The target is a metal-dependent transcriptional regulator from Bacillota.

Target sequence: MLHREFAEENYLEAIYILSLEKDEVRNMDLANYLEYKRPTVTRMLKKLENKGLIIYGEDKIIRLTEESKIFCEKMYARHKYLTDAFIRLGID

Starting antibody Fv, with heavy (HC) and light (LC) chains each numbered sequentially: VH: EVQLVESGGGVVQPGGSLRLSCVASGFTFSKSAMNWVRQAPGKGLEWVAFVSADGSRKYYAESVRGRFTISRDDSKNTVFLQMDSLRPEDTAIYYCAKNVGELLFNIRPGKFAHWGQGTLVTVSS VL: QSALTQPASVSGSPGQSITISCTGTTSDVGNLKYVSWYQQHPGKAPKAIIFDTDMLLSGISNRFSGSKFGNTASLTISGLQAEDEADYYCAAYANPTTLLFGGGTKVTVL

A model of the two together, with the target as the first chain:
């Protein structure tokens, strides 16, 4: 398991969620979603790429690596499972 | 433009109840977690309550647990705070605050990107 | 007793840089994960400045920056201006579901 700071996990989640709604996720999409300045987002994207967590190529499209995608899918499935369990138990 | 407008504050005796409302606009309310944060006169900020975007998770500060209830009505773009068994130390300006983006992996209070102007609650005899 | 300690006040002259500290006093808070900073002018609602230690929000001046070392987070305001005179609060988690604010720091521009 890669060492990830909580801020890095928030970025991976945001990229994953945006990718469910958009074919191409770009710096502006992420900055708007997180409400950060673009240079701030650019710095984190470079950090994530250096750690092998994303691919940020010449086309300026942000892509999760296979490892990051698996992590996000697992976390999304866990979220859905817990939400369904709360609904079944009548807990809101 | 994100706007949050609180109402329902007022003067109440100890042991009384009040219900605060916060009407939201300028964003997709159903995709945003909402919070109440309070500030006693001349004092600092204190987080009070949180409700997740889908309403499945509600968290409370220990100081209000069992007395306050947060809820939301997405059809009215409104979050509520029901305050029961009020105490003088609950006297404060109560702010409605919107979390930045929906965070499904780490559902928690915090990251208050947008705030209302607050509504005053005074608890005194 | 607050688990996040801030100095009560900090002052500086126009054009100078000042730093506001926020120190965790327990092991859970001492990691200072997800430290946020808020500015509040008198009679106004708070405004978010920084999330996640150093992530500057859209619309906030680049004169504001954040950092962390050990159990202390810092907010630095460079090129201090009169409008920076306000109260500043840090926030961090006591546990995964409980957010705490620091006691606040009053910044005075001399």

Every structure and every effect on binding here is a computational prediction, not a measurement.

The first mutant, HC serine 56 to arginine with LC aspartate 52 to tryptophan, likely disfavors complex formation strongly. LC Asp52 normally rests against target Ala7 and hydrogen-bonds to Asn10, while HC Ser56 only grazes the target. No reliable pose emerges. Tryptophan may crowd a small polar site, but either substitution could be responsible. The starting design remains the incumbent, the base for each mutant until one beats it.

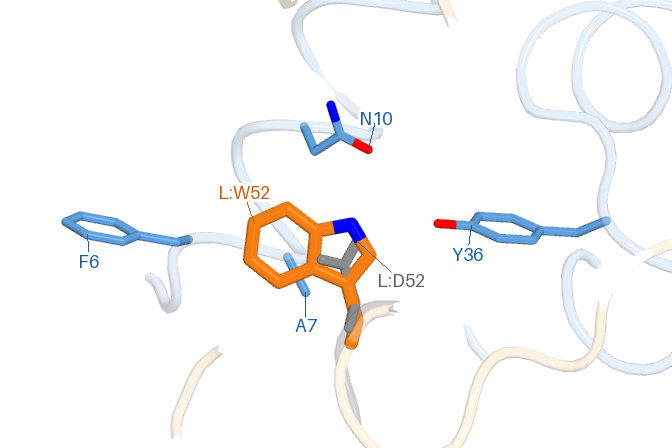
LC aspartate 52 to tryptophan, with the old side chain gray, the new one orange, and target Phe6, Ala7, Asn10 and Tyr36 blue. Throughout, dashed lines are the polar contacts of just the one model drawn; the text follows the consensus of the predictions, so the two can differ.

For this binder, HC leucine 103 to phenylalanine with LC leucine 56 to glutamate is predicted to be roughly binding-neutral. HC Leu103 hardly reaches the target, whereas the ring meets its Glu13, Ala14, Tyr33 and Leu34. LC Glu56 keeps the backbone hydrogen bond to target Lys37. Losses elsewhere, including HC Lys98's salt bridge to target Glu35, may cancel the added packing.

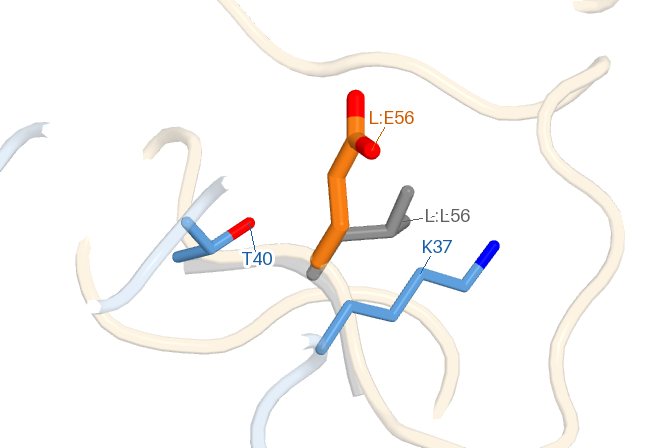
LC leucine 56 to glutamate beside target Lys37 and Thr40.

Grafting HC glutamate 102 to glycine and LC methionine 55 to asparagine onto the incumbent greatly loosens its predicted grip. LC Met55 nestles among target Tyr11, Tyr36, Thr40 and Met44, a largely hydrophobic pocket that short, polar asparagine probably fills poorly. Glycine may also slacken CDR-H3 where its backbone bonds to target Tyr33. The mutant cannot be placed with confidence.

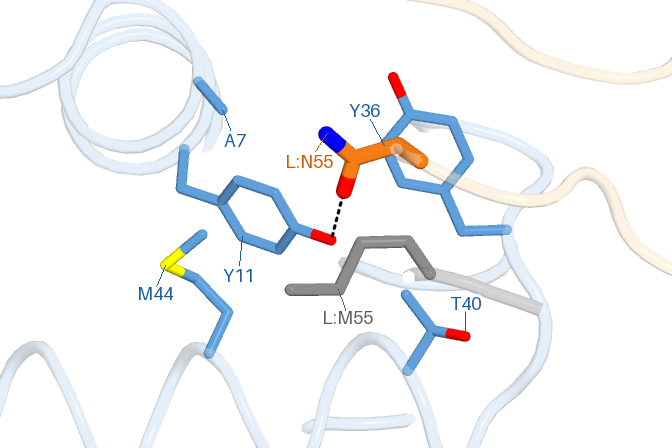
LC methionine 55 to asparagine among target Tyr11, Tyr36, Thr40 and Met44.

HC serine 56 to asparagine with LC leucine 56 to arginine is flagged for a large predicted affinity loss. LC Leu56 lies against target Lys37, so arginine could bring like charges together, though there is no trustworthy pose to confirm it.

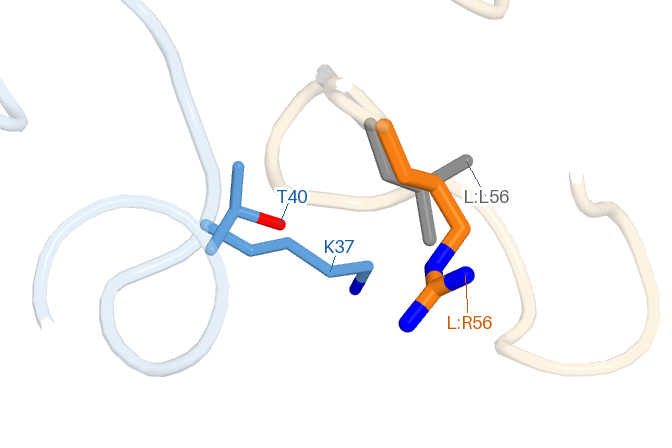
LC leucine 56 to arginine, laid onto the earlier pose near target Lys37 and Thr40.

With HC leucine 103 to valine and LC phenylalanine 51 to leucine, the interface is likely worse than the incumbent's. HC Leu103 makes little contact, but the framework residue LC Phe51 leans on target Tyr36. Losing that aromatic pairing is a plausible cost, although the new pose is uncertain.

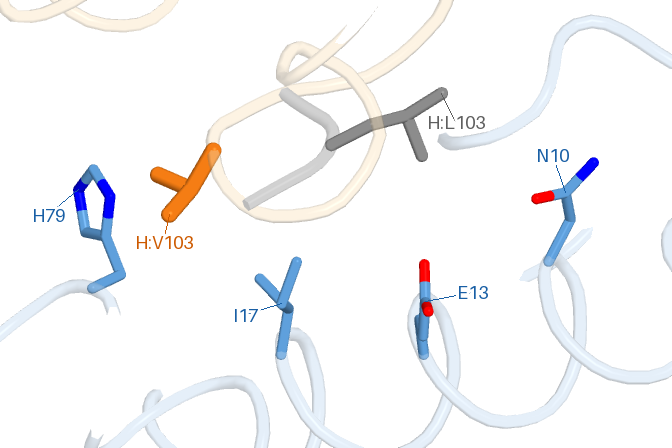
HC leucine 103 to valine near target Asn10, Glu13, Ile17 and His79.

HC leucine 103 to tyrosine with LC leucine 56 to aspartate likely disfavors complex formation. The tyrosine reaches target His79, and the aspartate adds hydrogen bonds to target Thr40 and a salt bridge to Arg43. However, HC Lys98 loses its salt bridge to target Glu35, and HC Leu104 its backbone bond to target Glu13, perhaps outweighing those gains.

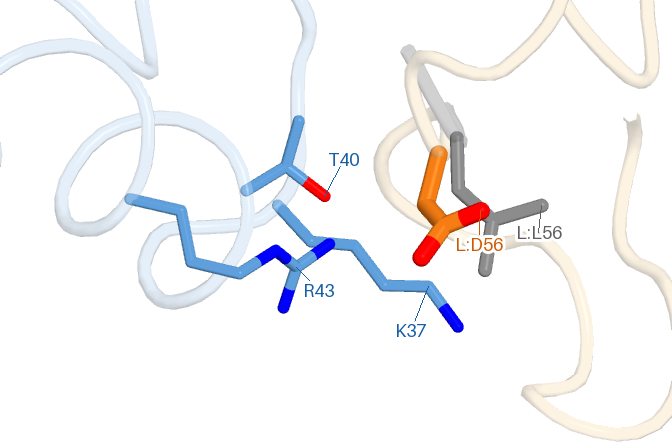
LC leucine 56 to aspartate with target Lys37, Thr40 and Arg43.

For this binder, HC glutamate 102 to proline with LC leucine 56 to tyrosine is predicted to help binding. Proline keeps the backbone bond to target Tyr33 and now presses against that residue, and its ring may steady CDR-H3. LC Tyr56 preserves the contacts with target Lys37 and adds a backbone bond to Thr40. The credit cannot be divided, and both substitutions enter the incumbent.

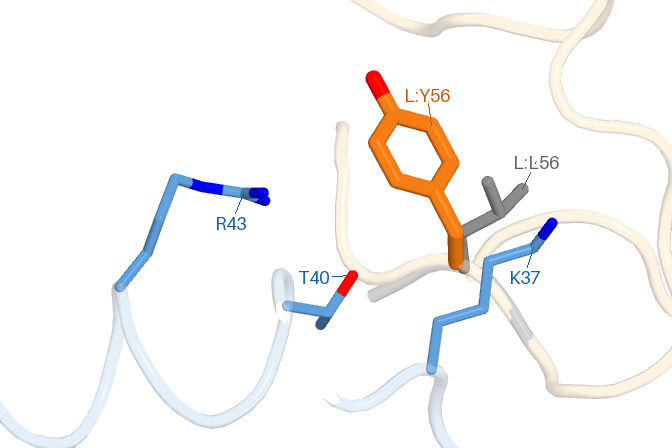
LC leucine 56 to tyrosine with target Lys37, Thr40 and Arg43.

Grafting LC tyrosine 56 to aspartate and LC tyrosine 93 to histidine onto the new incumbent sharply loosens its modelled grip. Aspartate retains the contacts with target Lys37 and Thr40, and neither residue at LC 93 steadily touches the target. CDR-H3 loses some packing on target Ala14 and Tyr76, but the contacts hardly explain so large a drop.

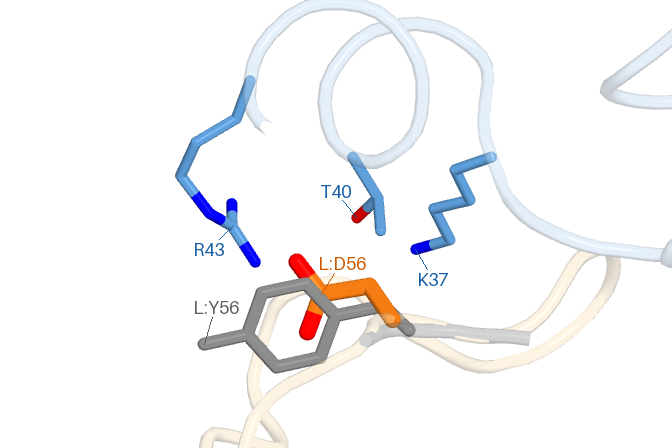
LC tyrosine 56 to aspartate beside target Lys37, Thr40 and Arg43.

HC serine 56 to glycine with HC leucine 103 to valine registers as a possible no-op for predicted affinity. Glycine mostly gives up contact with target Phe86. Leucine in this incumbent touches target Asn10, Glu13, Ala14 and Leu34, while the shorter valine reaches only Glu13. Salt bridges gained elsewhere, to target Glu21 and Glu35, may compensate. Neither substitution is kept.

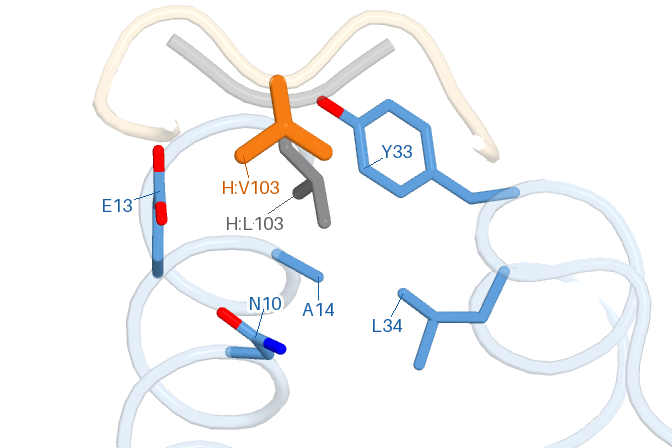
HC leucine 103 to valine among target Asn10, Glu13, Ala14 and Leu34.

With HC proline 102 to tryptophan and HC leucine 103 to lysine, the interface is likely poorer than the incumbent's. Tryptophan spreads across target Ile17, Glu21 and Tyr33, but lysine finds no steady partner where leucine was well packed. HC Leu104 also loses its backbone bond to target Glu13. The larger ring apparently cannot make up the difference.

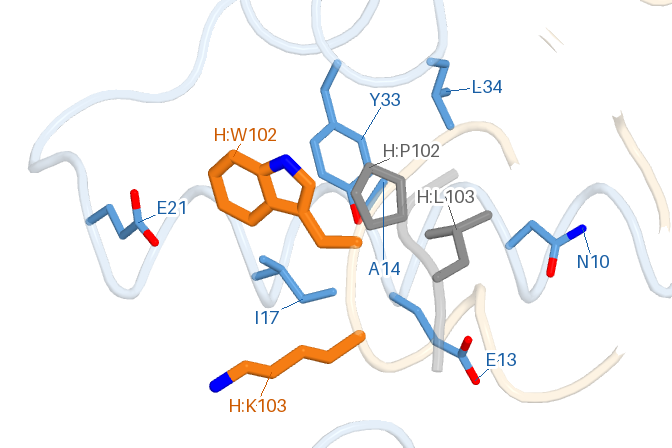
HC proline 102 to tryptophan and leucine 103 to lysine near target Glu13, Ile17, Glu21 and Tyr33.

HC proline 102 to phenylalanine with LC tyrosine 56 to glutamine likely disfavors complex formation by a wide margin. Contacts with target Tyr33 and Lys37 survive, but the pose shifts and hydrogen bonds to target Thr40 and His79 disappear. The replaced residues may matter for how they position their loops.

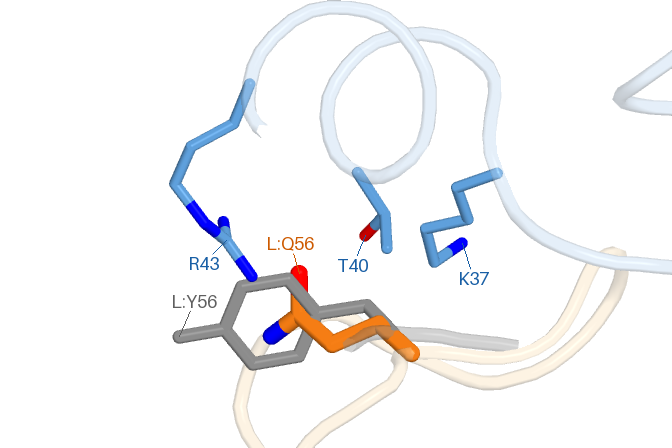
LC tyrosine 56 to glutamine near target Lys37, Thr40 and Arg43.

For this binder, HC glycine 101 to glutamate with HC leucine 104 to serine is expected to help binding. Serine gives up leucine's packing against target Tyr76 and His79, but keeps the backbone bond to Glu13 and adds a side-chain one, a natural job for a hydroxyl beside a carboxylate. HC Glu101, like the glycine, only brushes target Tyr33. The pose also shifts, and HC Lys31 regains a salt bridge to target Glu21, so the benefit may be distributed. Both substitutions carry forward.

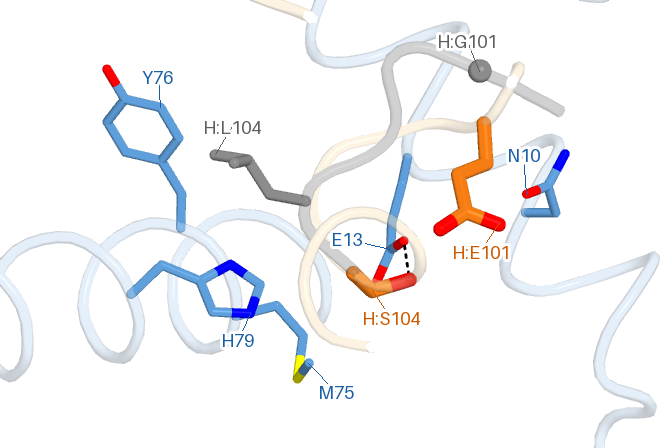
HC leucine 104 to serine and glycine 101 to glutamate, with target Glu13, Tyr76 and His79.

Grafting HC proline 102 to phenylalanine and LC tyrosine 56 to leucine onto this incumbent severely weakens its predicted grip, leaving no dependable pose. HC Pro102 now sits among target Glu13, Ala14, Tyr33 and Leu34, where phenylalanine may not fit. Removing the tyrosine ring from beside target Lys37 could also contribute.

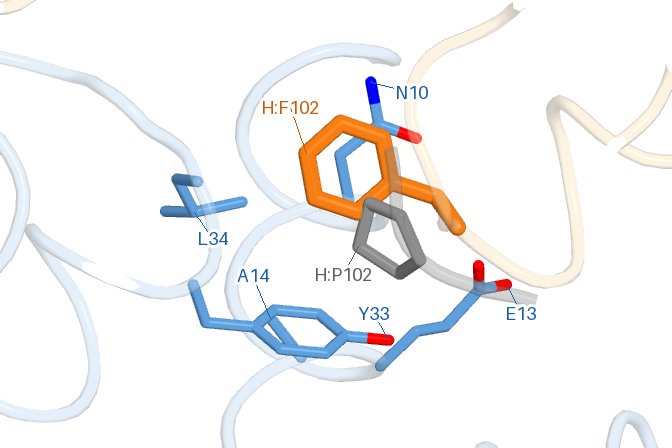
HC proline 102 to phenylalanine among target Glu13, Ala14, Tyr33 and Leu34.

LC aspartate 54 to glutamine with LC serine 58 to lysine is flagged for a predicted affinity loss. Lysine keeps the backbone bond to target Glu35, adds a hydrogen bond to Asn32 and lies along Glu35 and Tyr36. Neutral glutamine, however, forfeits the salt bridge to target Arg43, which may be worth more than these additions.

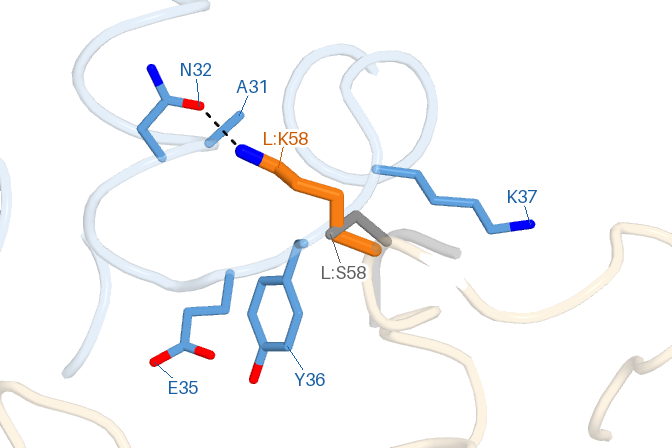
LC serine 58 to lysine beside target Asn32, Glu35 and Tyr36.

With HC serine 56 to tyrosine and LC methionine 55 to lysine, the interface is likely far worse than the incumbent's. HC Ser56 merely skims target Thr83, while LC Met55 fills the pocket by target Tyr11 and Met44. Burying a charge there should be costly, though without a credible pose the bulky tyrosine cannot be cleared of blame.

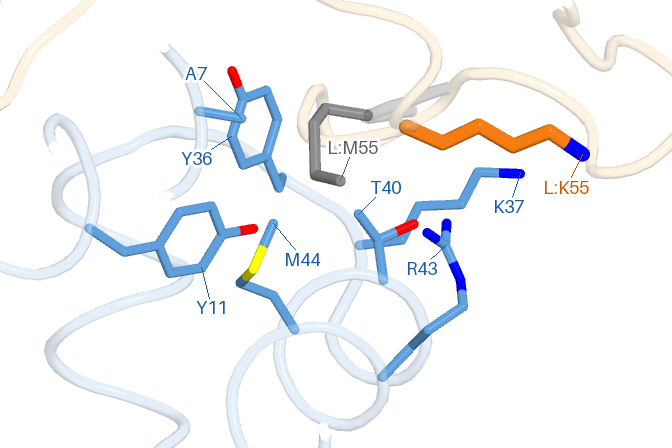
LC methionine 55 to lysine, laid onto the earlier pose among target Tyr11, Tyr36, Thr40 and Met44.

HC valine 100 to glycine with LC tyrosine 34 to glycine likely favors complex formation. Valine's packing against target Leu34 and Glu35 goes, as does most of the contact between LC 34 and target Phe6. In exchange, HC Arg108 and LC Tyr93 close on Phe6, and HC Phe105 reaches target Tyr16. Removing bulk may let these neighbors settle in. Both glycines join the incumbent.

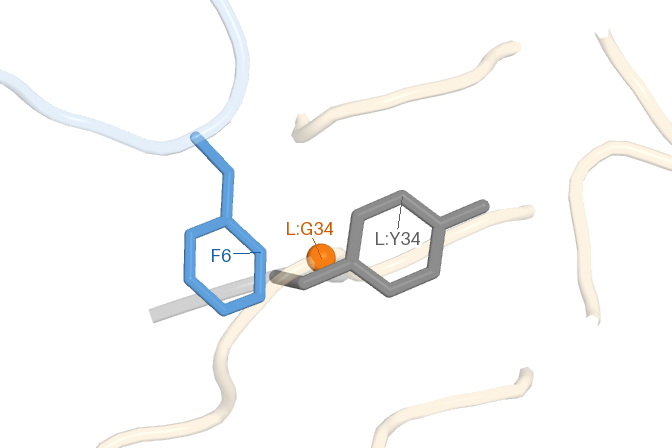
LC tyrosine 34 to glycine beside target Phe6.

For this binder, HC lysine 111 to leucine with LC tyrosine 56 to glutamine is predicted to hinder binding badly. HC 111 scarcely meets the target in either form, and glutamine keeps the contacts with target Lys37 while adding a backbone bond to Thr40. The damage may be indirect: LC Asp54 loses its salt bridge to target Arg43, and HC Phe105 leaves target Tyr16. The incumbent stands.

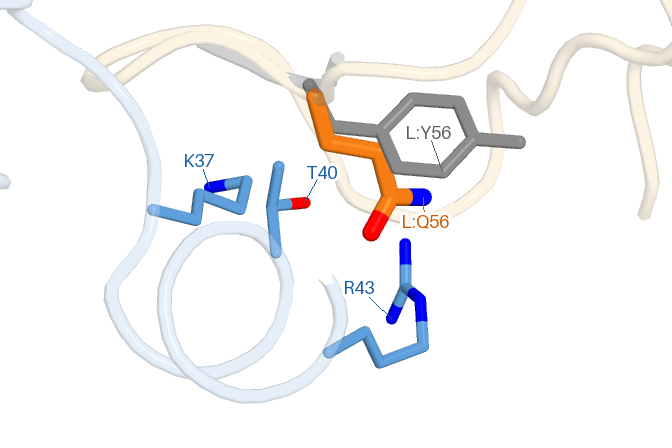
LC tyrosine 56 to glutamine with target Lys37, Thr40 and Arg43.

The best design overall carries HC Gly100, Glu101, Pro102 and Ser104 with LC Gly34 and Tyr56. Its interface is confidently modelled, and it is predicted to bind far better than the start.

Final sequence: VH: EVQLVESGGGVVQPGGSLRLSCVASGFTFSKSAMNWVRQAPGKGLEWVAFVSADGSRKYYAESVRGRFTISRDDSKNTVFLQMDSLRPEDTAIYYCAKNGEPLSFNIRPGKFAHWGQGTLVTVSS VL: QSALTQPASVSGSPGQSITISCTGTTSDVGNLKGVSWYQQHPGKAPKAIIFDTDMYLSGISNRFSGSKFGNTASLTISGLQAEDEADYYCAAYANPTTLLFGGGTKVTVL

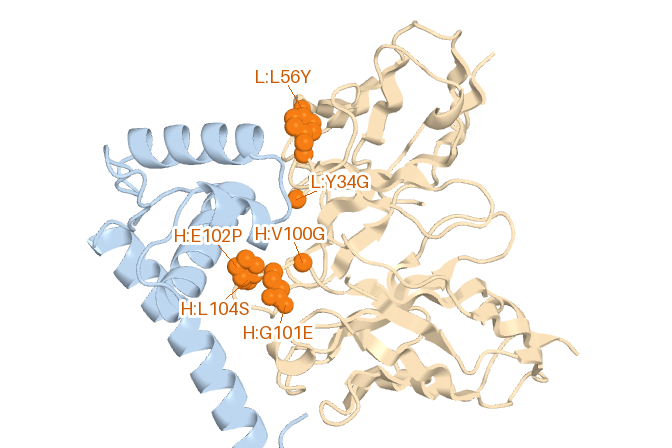
The final complex, with the target pale blue, the binder pale orange, and side chains that differ from the start as orange spheres.

Against this target, the predictions favor an interface carried by CDR-L2 and CDR-H3. In CDR-L2, that means an acid at LC 54 for target Arg43, hydrophobic methionine at LC 55 for the target's Tyr11, Tyr36 and Met44 pocket, and backbone bonds from LC 56 and 58 to target Lys37 and Glu35. Tyrosine is the preferred residue at LC 56, and nearby LC Phe51 and Asp52 look worth preserving.

In CDR-H3, they favor compact residues: glycine at HC 100, proline at HC 102 against target Ala14 and Tyr33, and serine at HC 104 by target Glu13. HC Glu101 ends up hydrogen-bonded to target Tyr33, while aromatic HC Phe105 covers target Tyr16, Ile17, Met75 and Tyr76. A small residue at LC 34 may leave room for others to surround target Phe6.

The changes to avoid are polar or charged residues at LC 55, large aromatics at HC 102, and replacement of LC Tyr56. Because every substitution is tested in a pair, these preferences remain inferences. Extra contacts at one position are a poor guide on their own, so check what the rest of the interface gives up.